Interviewer: The target is a HEAT repeat domain-containing protein from Rhodopirellula sp. SM50: MFPVFFYFAFVRGEILKTHIQNLVKGDSKARIHALKCIESEGFVASVGNAAQRDERVIPAVVGALVEDKNPEVRSEAQATLVRLGSRTDNRSVFHRVIRDELKLHDEYDASAVNEVLQRIGPDPLEMD

The starting binder is: SEKLLKKRKEIFKKAVKEARKKGTKEEYTYVMVQGMILAGRLSKENRMKVFNMLTRLVEALKAGDEKKSDKIFDEMIKFIFSN

The predicted pose of the binder on its target:
């Protein structure tokens, strides 16, 4: 018999996989909806540390922020990252993962990236 | 996507080196996160296997056992790239 926390982690993982697939392969409405659902599932299904919640989410949402051709999707992706960053219990790791993901993209709007990092809040490791 | 996977491998490799150098809880967490991101395209079953390997890797890093951690790192990379 599965422990309750393992069952929730398994079910949440399958729901998040579906939303990530819609974000990558869906039309613009589906992509925006997926971003909203990813944020909602991140709130409800916390079972481990924040790093486990974000393993597939951050790559997909950062990809949408920097590469999506639809500015409404990019705006929603930015909002999703801010919401996820506000809920993390490991903000330093979250900031570092975001920065690492941005480095994987050859071309991106530096001002949009800086705005995301500012809205998430300062990196605790860089505070006095 | 093979190019992207190689870039993620380099990020993960740097994370392991930094954790070996600093030895802090946050660096170990960062290793776990980057390792799971590197394995993100794998099946659920194979991601669970990677999680177990990451746990062993972090334990070896905490123990300062460079030979064991290098061996586990190589095993995990081969597993991820082969699946």
């Amino acid at each position: 018999m599965f422990p309750v926390f393992f069952y929730f982690a398994f079910v949440r993982g399958e729901i998040l996989k579906t939303h990530i697939q819609n974000l990558v392969k869906g039309d613009s409405k589906a992509r925006i909806h997926a971003l909203k659902c990813i944020e909602s599932e991140g709130f409800v299904a916390s079972v481990g540390n924040a790093a486990q919640r974000d393993e597939r989410v951050i790559p997909a949402v950062v990809g949408a922020l920097v590469e999506d051709k639809n500015p409404e999707v990019r705006s929603e992706a930015q909002a999703t990252l801010v919401r996820l960053g506000s809920r993390t219990d490991n903000r330093s790791v979250f900031h570092r993962v975001i920065r690492d993901e941005l480095k994987l993209h050859d071309e991106y709007d530096a001002s949009a990236v800086n705005e995301v990092l500012q809205r998430i809040g300062p990196d605790p490791l860089e505070m006095d | 996507s093979e190019k992207l996977l190689k870039k993620r491998k380099e990020i993960f490799k740097k994370a392991v080196k930094e954790a070996r150098k600093k030895g802090t809880k946050e660096e170990y967490t960062y290793v776990m996160v980057q390792g799971m991101i590197l394995a993100g395209r794998l099946s659920k079953e194979n991601r669970m296997k990677v999680f177990n390997m990451l746990t062993r890797l972090v334990e070896a890093l905490k123990a300062g056992d460079e030979k064991k951690s290098d061996k586990i790192f190589d095993e995990m990379i081969k597993f991820i790239f082969s699946n």

Designer: Every structure and change in binding here is predicted, not measured.

Interviewer: The first variant changes the binder's Tyr30 to Lys and Met36 to Tyr. Tyr30 lies against the target's Arg96 and Val97 and hydrogen-bonds to Asp100, while Met36 touches Glu55. Should it keep, gain or lose binding?

Designer: It likely loses a great deal, and no reliable pose emerges. Lysine may sit badly beside the target's Arg96, but either mutation could be responsible.

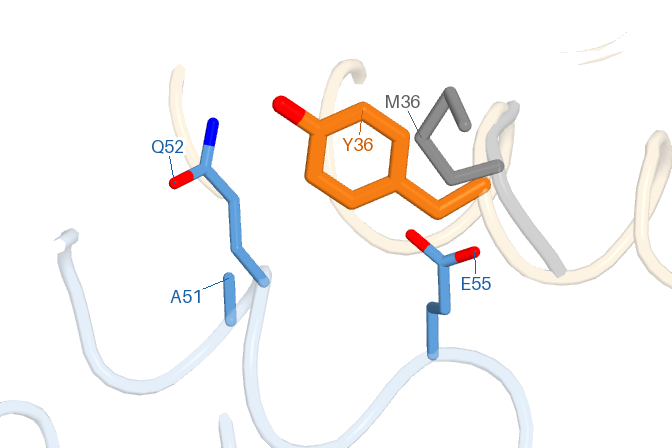
Met36 to Tyr overlaid on the parent pose, with the old side chain gray, the new one orange and target Ala51, Gln52 and Glu55 blue. Dashes in these pictures mark polar contacts in a single prediction; the description keeps to bonds found in a majority of the models.

Interviewer: What is your verdict on Arg8 to Gly? This first-helix arginine forms a salt bridge with the target's Glu101 and rests on Leu104.

Designer: Very unfavourable; predicted binding plunges and the placement becomes uncertain. Glycine offers neither charge nor packing, and may also loosen the helix.

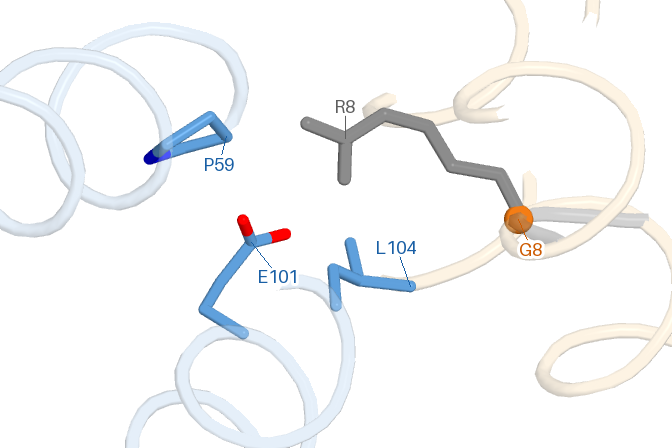
Arg8 to Gly overlaid on the parent pose, near target Glu101 and Leu104.

Interviewer: Are Arg41 to His, in a loop, and Met48 to Asp, in the third helix, tolerated? Neither original residue consistently touches the target.

Designer: Yes, predicted affinity even improves, so this becomes the parent sequence. His41 grazes the target's Arg56, and Asp48 finds no stable partner. Less positive charge near that arginine might help, though the contacts explain little.

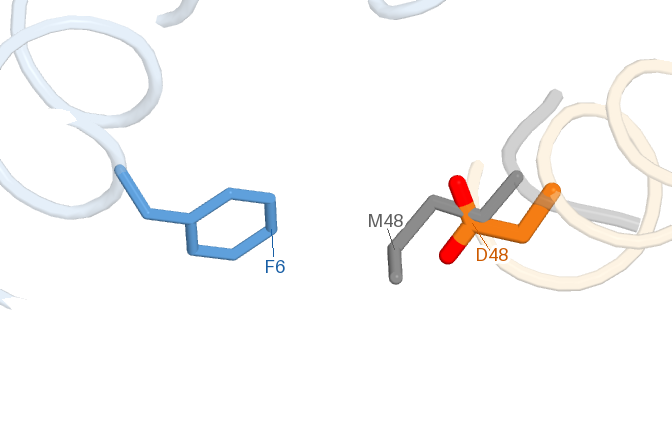
Met48 to Asp, with target Phe6.

Interviewer: What do you expect from Ile11 to Val with Val33 to Ile? Ile11 packs against the target's Asp100 and Leu104, and Val33 brushes Val93 and Val97.

Designer: A likely loss of binding. Ile33 reaches the target's Val47 and Val97, and the binder's Lys7 pairs with Asp106, but the shorter Val11 lets go of Leu104. That lost hydrophobic contact may outweigh the gains.

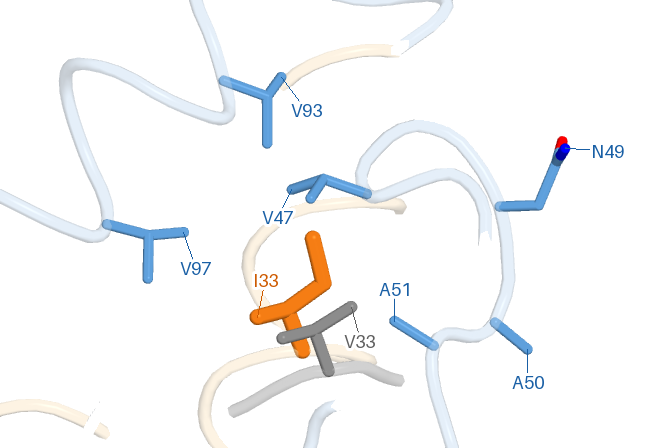
Val33 to Ile, with target Val47, Val93 and Val97.

Interviewer: How would you judge Tyr30 to Lys with Gln34 to Asn? Tyr30 still meets the target's Arg96, Val97 and Asp100, and Gln34 lightly touches the last two.

Designer: Predicted binding falls steeply, with no dependable pose. Both variants containing Lys30 fare this way, which casts suspicion on it without isolating it.

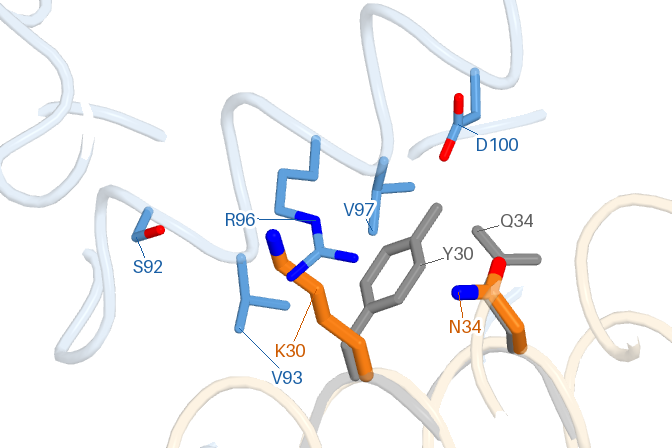
Tyr30 to Lys and Gln34 to Asn overlaid on the parent pose, near target Arg96, Val97 and Asp100.

Interviewer: Can the binder accept Met36 to Tyr with His41 to Tyr? Met36 skims the target's Arg53 and Glu55, and His41 skims Arg56.

Designer: No, modelled affinity drops. Tyr36 settles against the target's Glu55, but Tyr41 has no lasting contact, and the binder's Glu26 leaves Leu125. The larger rings may disturb the fit.

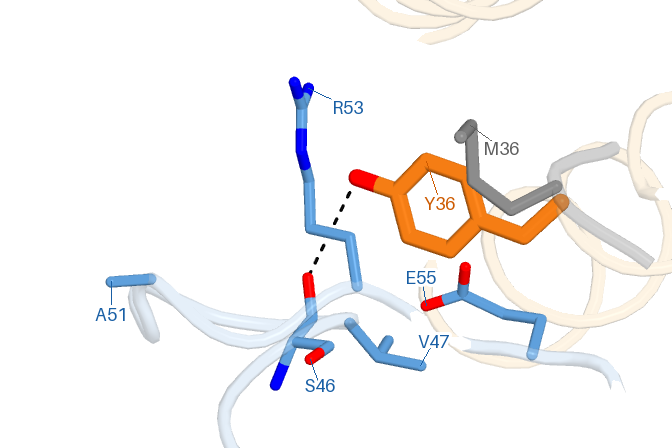
Met36 to Tyr, with target Arg53 and Glu55.

Interviewer: Does Arg8 to Ala with Gly40 to Asp keep, gain or lose binding? Arg8 engages the target's Glu101 and Leu104, and both it and the loop's Gly40 lie near Arg56.

Designer: It likely loses heavily, and no convincing pose remains. Alanine suits helices, so losing arginine's contacts seems a better explanation for both position 8 variants than glycine's flexibility, although Asp40 may contribute here.

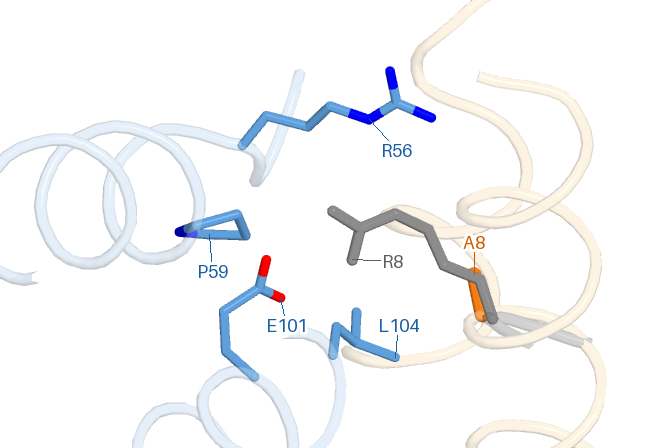
Arg8 to Ala overlaid on the parent pose, near target Arg56, Glu101 and Leu104.

Interviewer: And your verdict on Ile37 to Tyr with Leu38 to Gln? Ile37 nestles against the target's Glu55 and Pro59, its backbone hydrogen-bonding to Arg56, which Leu38 just reaches.

Designer: Strongly unfavourable for predicted binding, with the pose unresolved. Tyrosine may be too bulky here, or glutamine may weaken the binder's own hydrophobic packing.

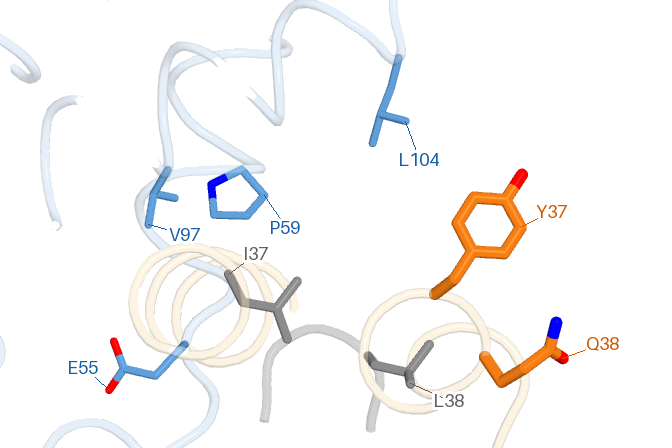
Ile37 to Tyr and Leu38 to Gln overlaid on the parent pose, near target Glu55 and Pro59.

Interviewer: Is Lys17 to Glu tolerated? This first-helix lysine has no regular target partner.

Designer: Yes, with predicted affinity about unchanged. Glu17 also stays clear of the target, so its charge probably matters little. The mutation is not carried forward.

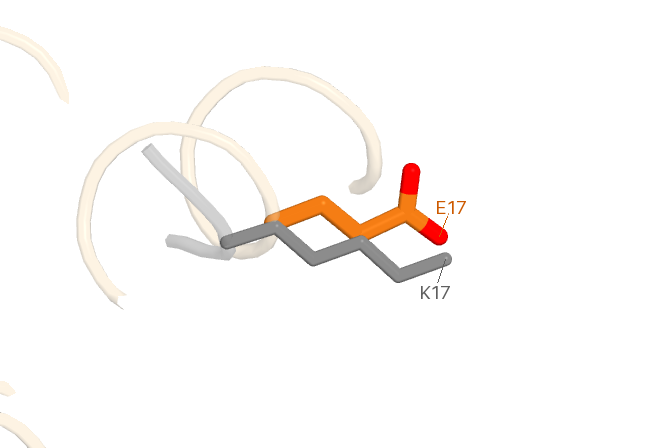
Lys17 to Glu, with no target residue close enough to draw.

Interviewer: Which way should binding move with Glu26 to Gln and Gly40 to Arg? Glu26 hydrogen-bonds to the target's Asn90 and leans on Leu125; Gly40 borders Arg56.

Designer: It likely falls sharply. Gln26 keeps the Leu125 contact but not the hydrogen bond. Arg40 grazes the target's Glu55, Arg56 and Pro59, while the binder's Ile37 comes off Pro59. A long, positive side chain may crowd this patch, though Gln26 could share the blame.

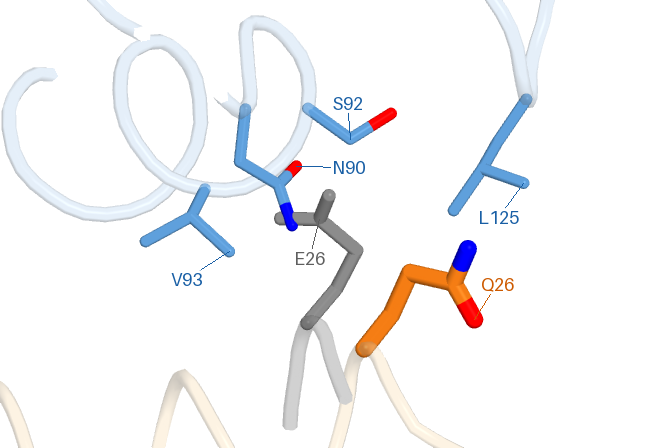
Glu26 to Gln, with target Asn90 and Leu125.

Interviewer: How do you rate Lys6 to Glu with Glu27 to Gln? Lys6 makes no consistent target contact, whereas Glu27 forms a salt bridge with the target's Arg96.

Designer: Favourable; predicted binding rises, and this is the new parent sequence. Glu6 remains unengaged, and Gln27 rests on the target's Met127. Arg96 now pairs with the binder's Glu18 and hydrogen-bonds to Tyr30, despite lying near Lys14. That exchange of partners may help, but neither mutation can take sole credit.

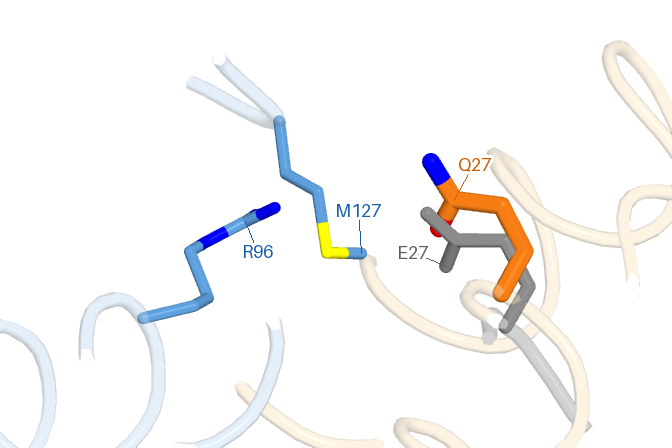
Glu27 to Gln, with target Arg96 and Met127.

Interviewer: Can Phe51 to Met go in without costing affinity? The third-helix ring lies against the target's Ala50 and Arg53.

Designer: Yes, predicted affinity holds about level. Met51 keeps neither contact, suggesting that they add little. The parent sequence retains Phe51.

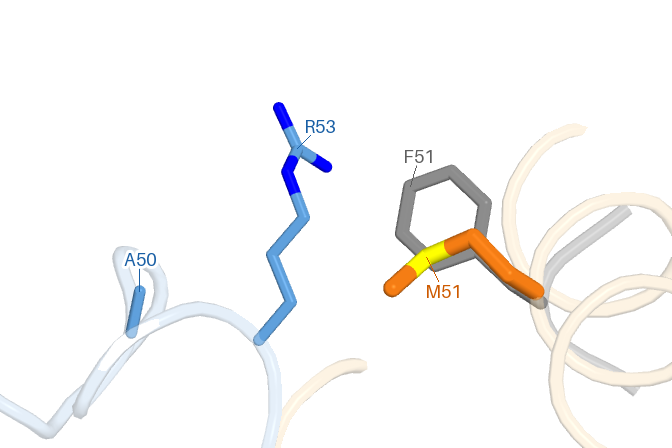
Phe51 to Met, with target Ala50 and Arg53.

Interviewer: What do you expect of Tyr30 to Arg? The tyrosine now touches the target's Val93, Arg96, Val97, Asp100 and Met127, hydrogen-bonding to Arg96 and Asp100.

Designer: Likely a large loss of binding, with no trustworthy pose. As with lysine, a positive charge probably fits poorly against the target's two valines and Arg96, even with Asp100 nearby.

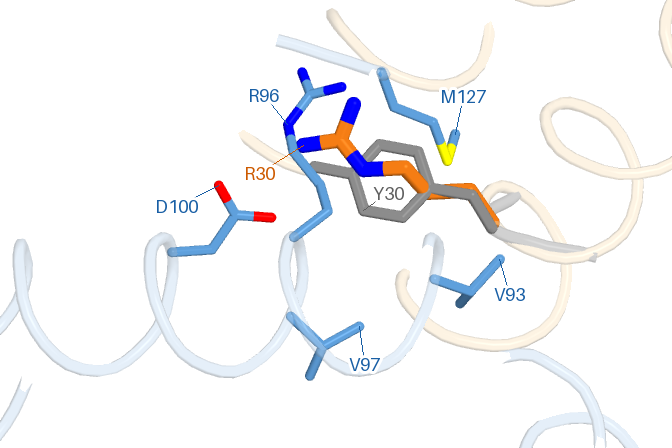
Tyr30 to Arg overlaid on the parent pose, near target Val93, Arg96, Val97 and Asp100.

Interviewer: What is your verdict on Glu26 to Arg with Gln27 to Glu? Both original residues touch the target's Met127, and Glu26 also meets Leu125.

Designer: Very unfavourable; computed binding drops steeply. Arg26 keeps Leu125 and Glu27 regains its bridge to the target's Arg96, but both leave Met127. The binder's Tyr30 also loses its hydrogen bond to Arg96 and its packing on Asp100. Another positive charge near Arg96 may hurt, as may undoing Gln27.

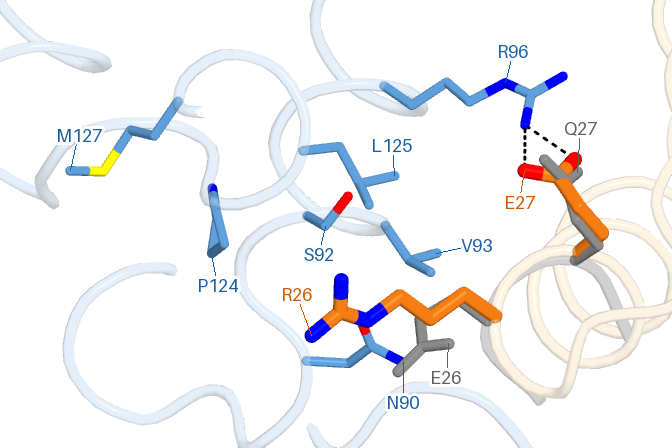
Glu26 to Arg and Gln27 to Glu, with target Arg96, Leu125 and Met127.

Interviewer: Is Tyr30 to Met tolerated, given tyrosine's packing around the target's Val93 and Val97 and its hydrogen bonds to Arg96 and Asp100?

Designer: Yes, and predicted affinity improves, making this the parent sequence. Met30 lies against the target's Val93, Arg96 and Val97 without those hydrogen bonds. Elsewhere, the binder's Lys44 meets Phe10, while Lys14 and Glu18 part from Arg96. Flexible, uncharged packing seems to matter more here than hydrogen bonding.

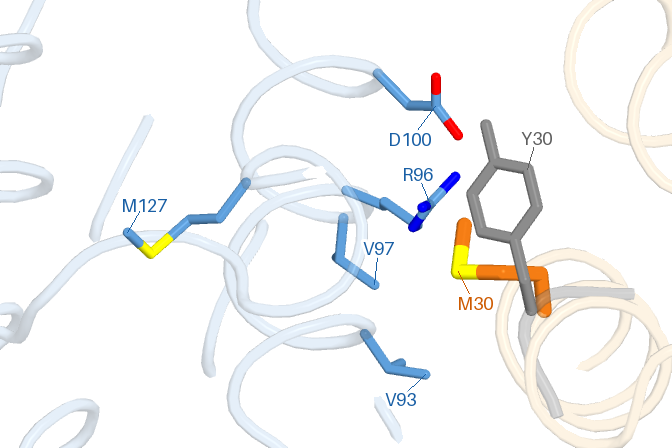
Tyr30 to Met, with target Val93, Arg96 and Val97.

Interviewer: Should Glu26 to Phe keep, gain or lose binding? The glutamate now touches only the target's Leu125.

Designer: Likely keep it. Phe26 spreads across the target's Ser92, Val93, Arg96 and Leu125, and the binder's Glu18 pairs with Arg96 again. However, Met30 loses Val97 and Lys44 loses Phe10, so the changes may cancel. Glu26 stays.

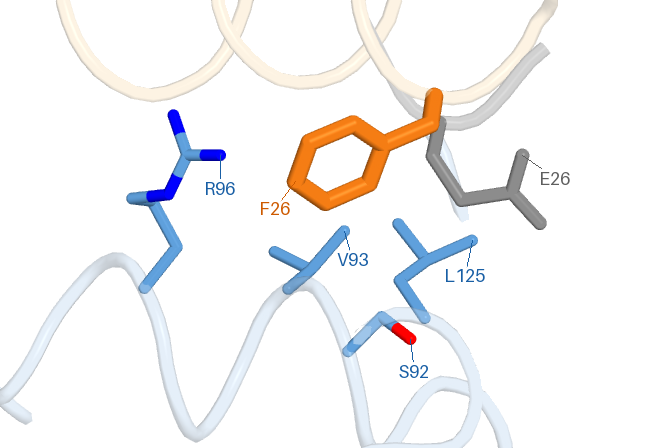
Glu26 to Phe, with target Ser92, Val93, Arg96 and Leu125.

Interviewer: How would you judge Leu4 to Val? This leucine, early in the first helix, rests on the target's Leu104.

Designer: Neutral; predicted binding is essentially flat. Val4 only just reaches Leu104, and a few distant contacts shift. The binder's Arg8 and Ile11 also cover Leu104, which may make up for it. Leu4 is retained.

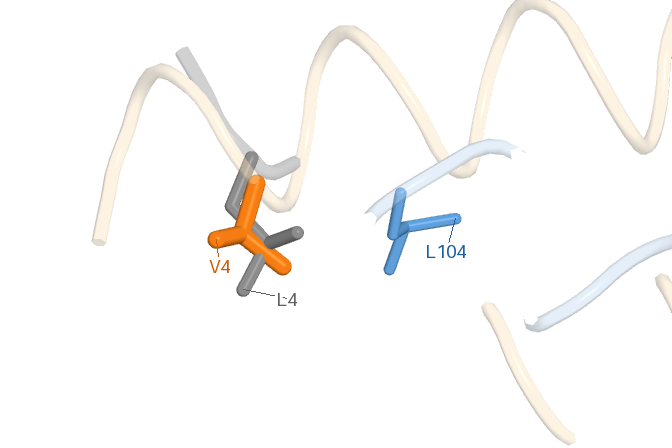
Leu4 to Val, with target Leu104.

Interviewer: Is Ile37 to Leu tolerated? The isoleucine sits against the target's Glu55 and Pro59.

Designer: No, predicted affinity declines. Leu37 keeps both contacts and adds the target's Arg56, but the binder shifts. Its Val33, Met36 and Phe51 lose Glu55, Arg53 and Ala50 respectively, despite new contacts along the first helix. Isoleucine's shape, with its branch close to the backbone, seems to seat the second helix better.

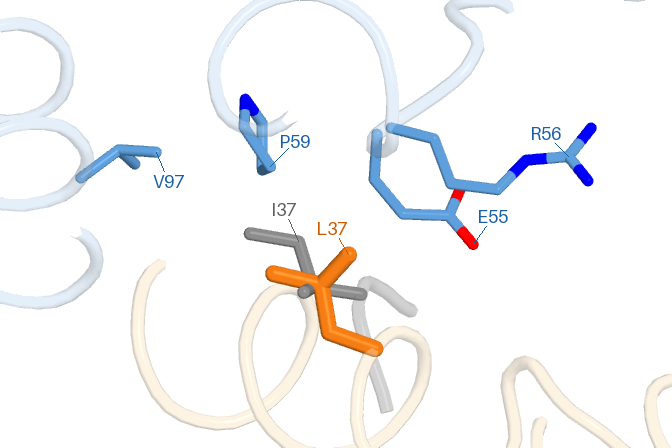
Ile37 to Leu, with target Glu55, Arg56 and Pro59.

Interviewer: Which design comes out best overall?

Designer: The one carrying Lys6 to Glu, Glu27 to Gln, Tyr30 to Met, Arg41 to His and Met48 to Asp. It is predicted to bind far better than the start, with a confidently modelled interface in which Asp48 now forms a salt bridge with the target's Arg53.

Its sequence is: SEKLLEKRKEIFKKAVKEARKKGTKEQYTMVMVQGMILAGHLSKENRDKVFNMLTRLVEALKAGDEKKSDKIFDEMIKFIFSN

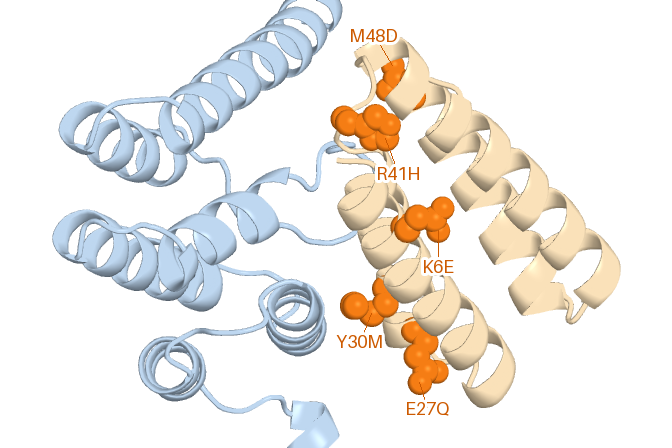
The final complex, with the target pale blue, the binder pale orange and side chains that differ from the start as orange spheres.

Interviewer: What does this target want from a binder?

Designer: On the binder's first helix, the predictions favour arginine at 8, reaching the target's Glu101 and Leu104, and probably isoleucine at 11 to cover Leu104. On the second, they favour an uncharged, hydrophobic residue at 30, with methionine the best tried against the target's Val93, Arg96 and Val97, and isoleucine at 37 against Glu55 and Pro59.

Support for the binder's Gln27, His41 and Asp48, and for keeping Gly40 and the Gln34 that hydrogen-bonds to the target's Asp100, comes only from paired mutations. Binder positions 4, 17 and 51 tolerate the changes tried, and 26 accepts glutamate or phenylalanine.

The predictions argue against stripping the side chain from 8, putting positive charge at 30 or reshaping 37, and more tentatively against charged residues at 40 or arginine at 26. Extra contacts do not bring an expected gain when they come at the cost of existing ones.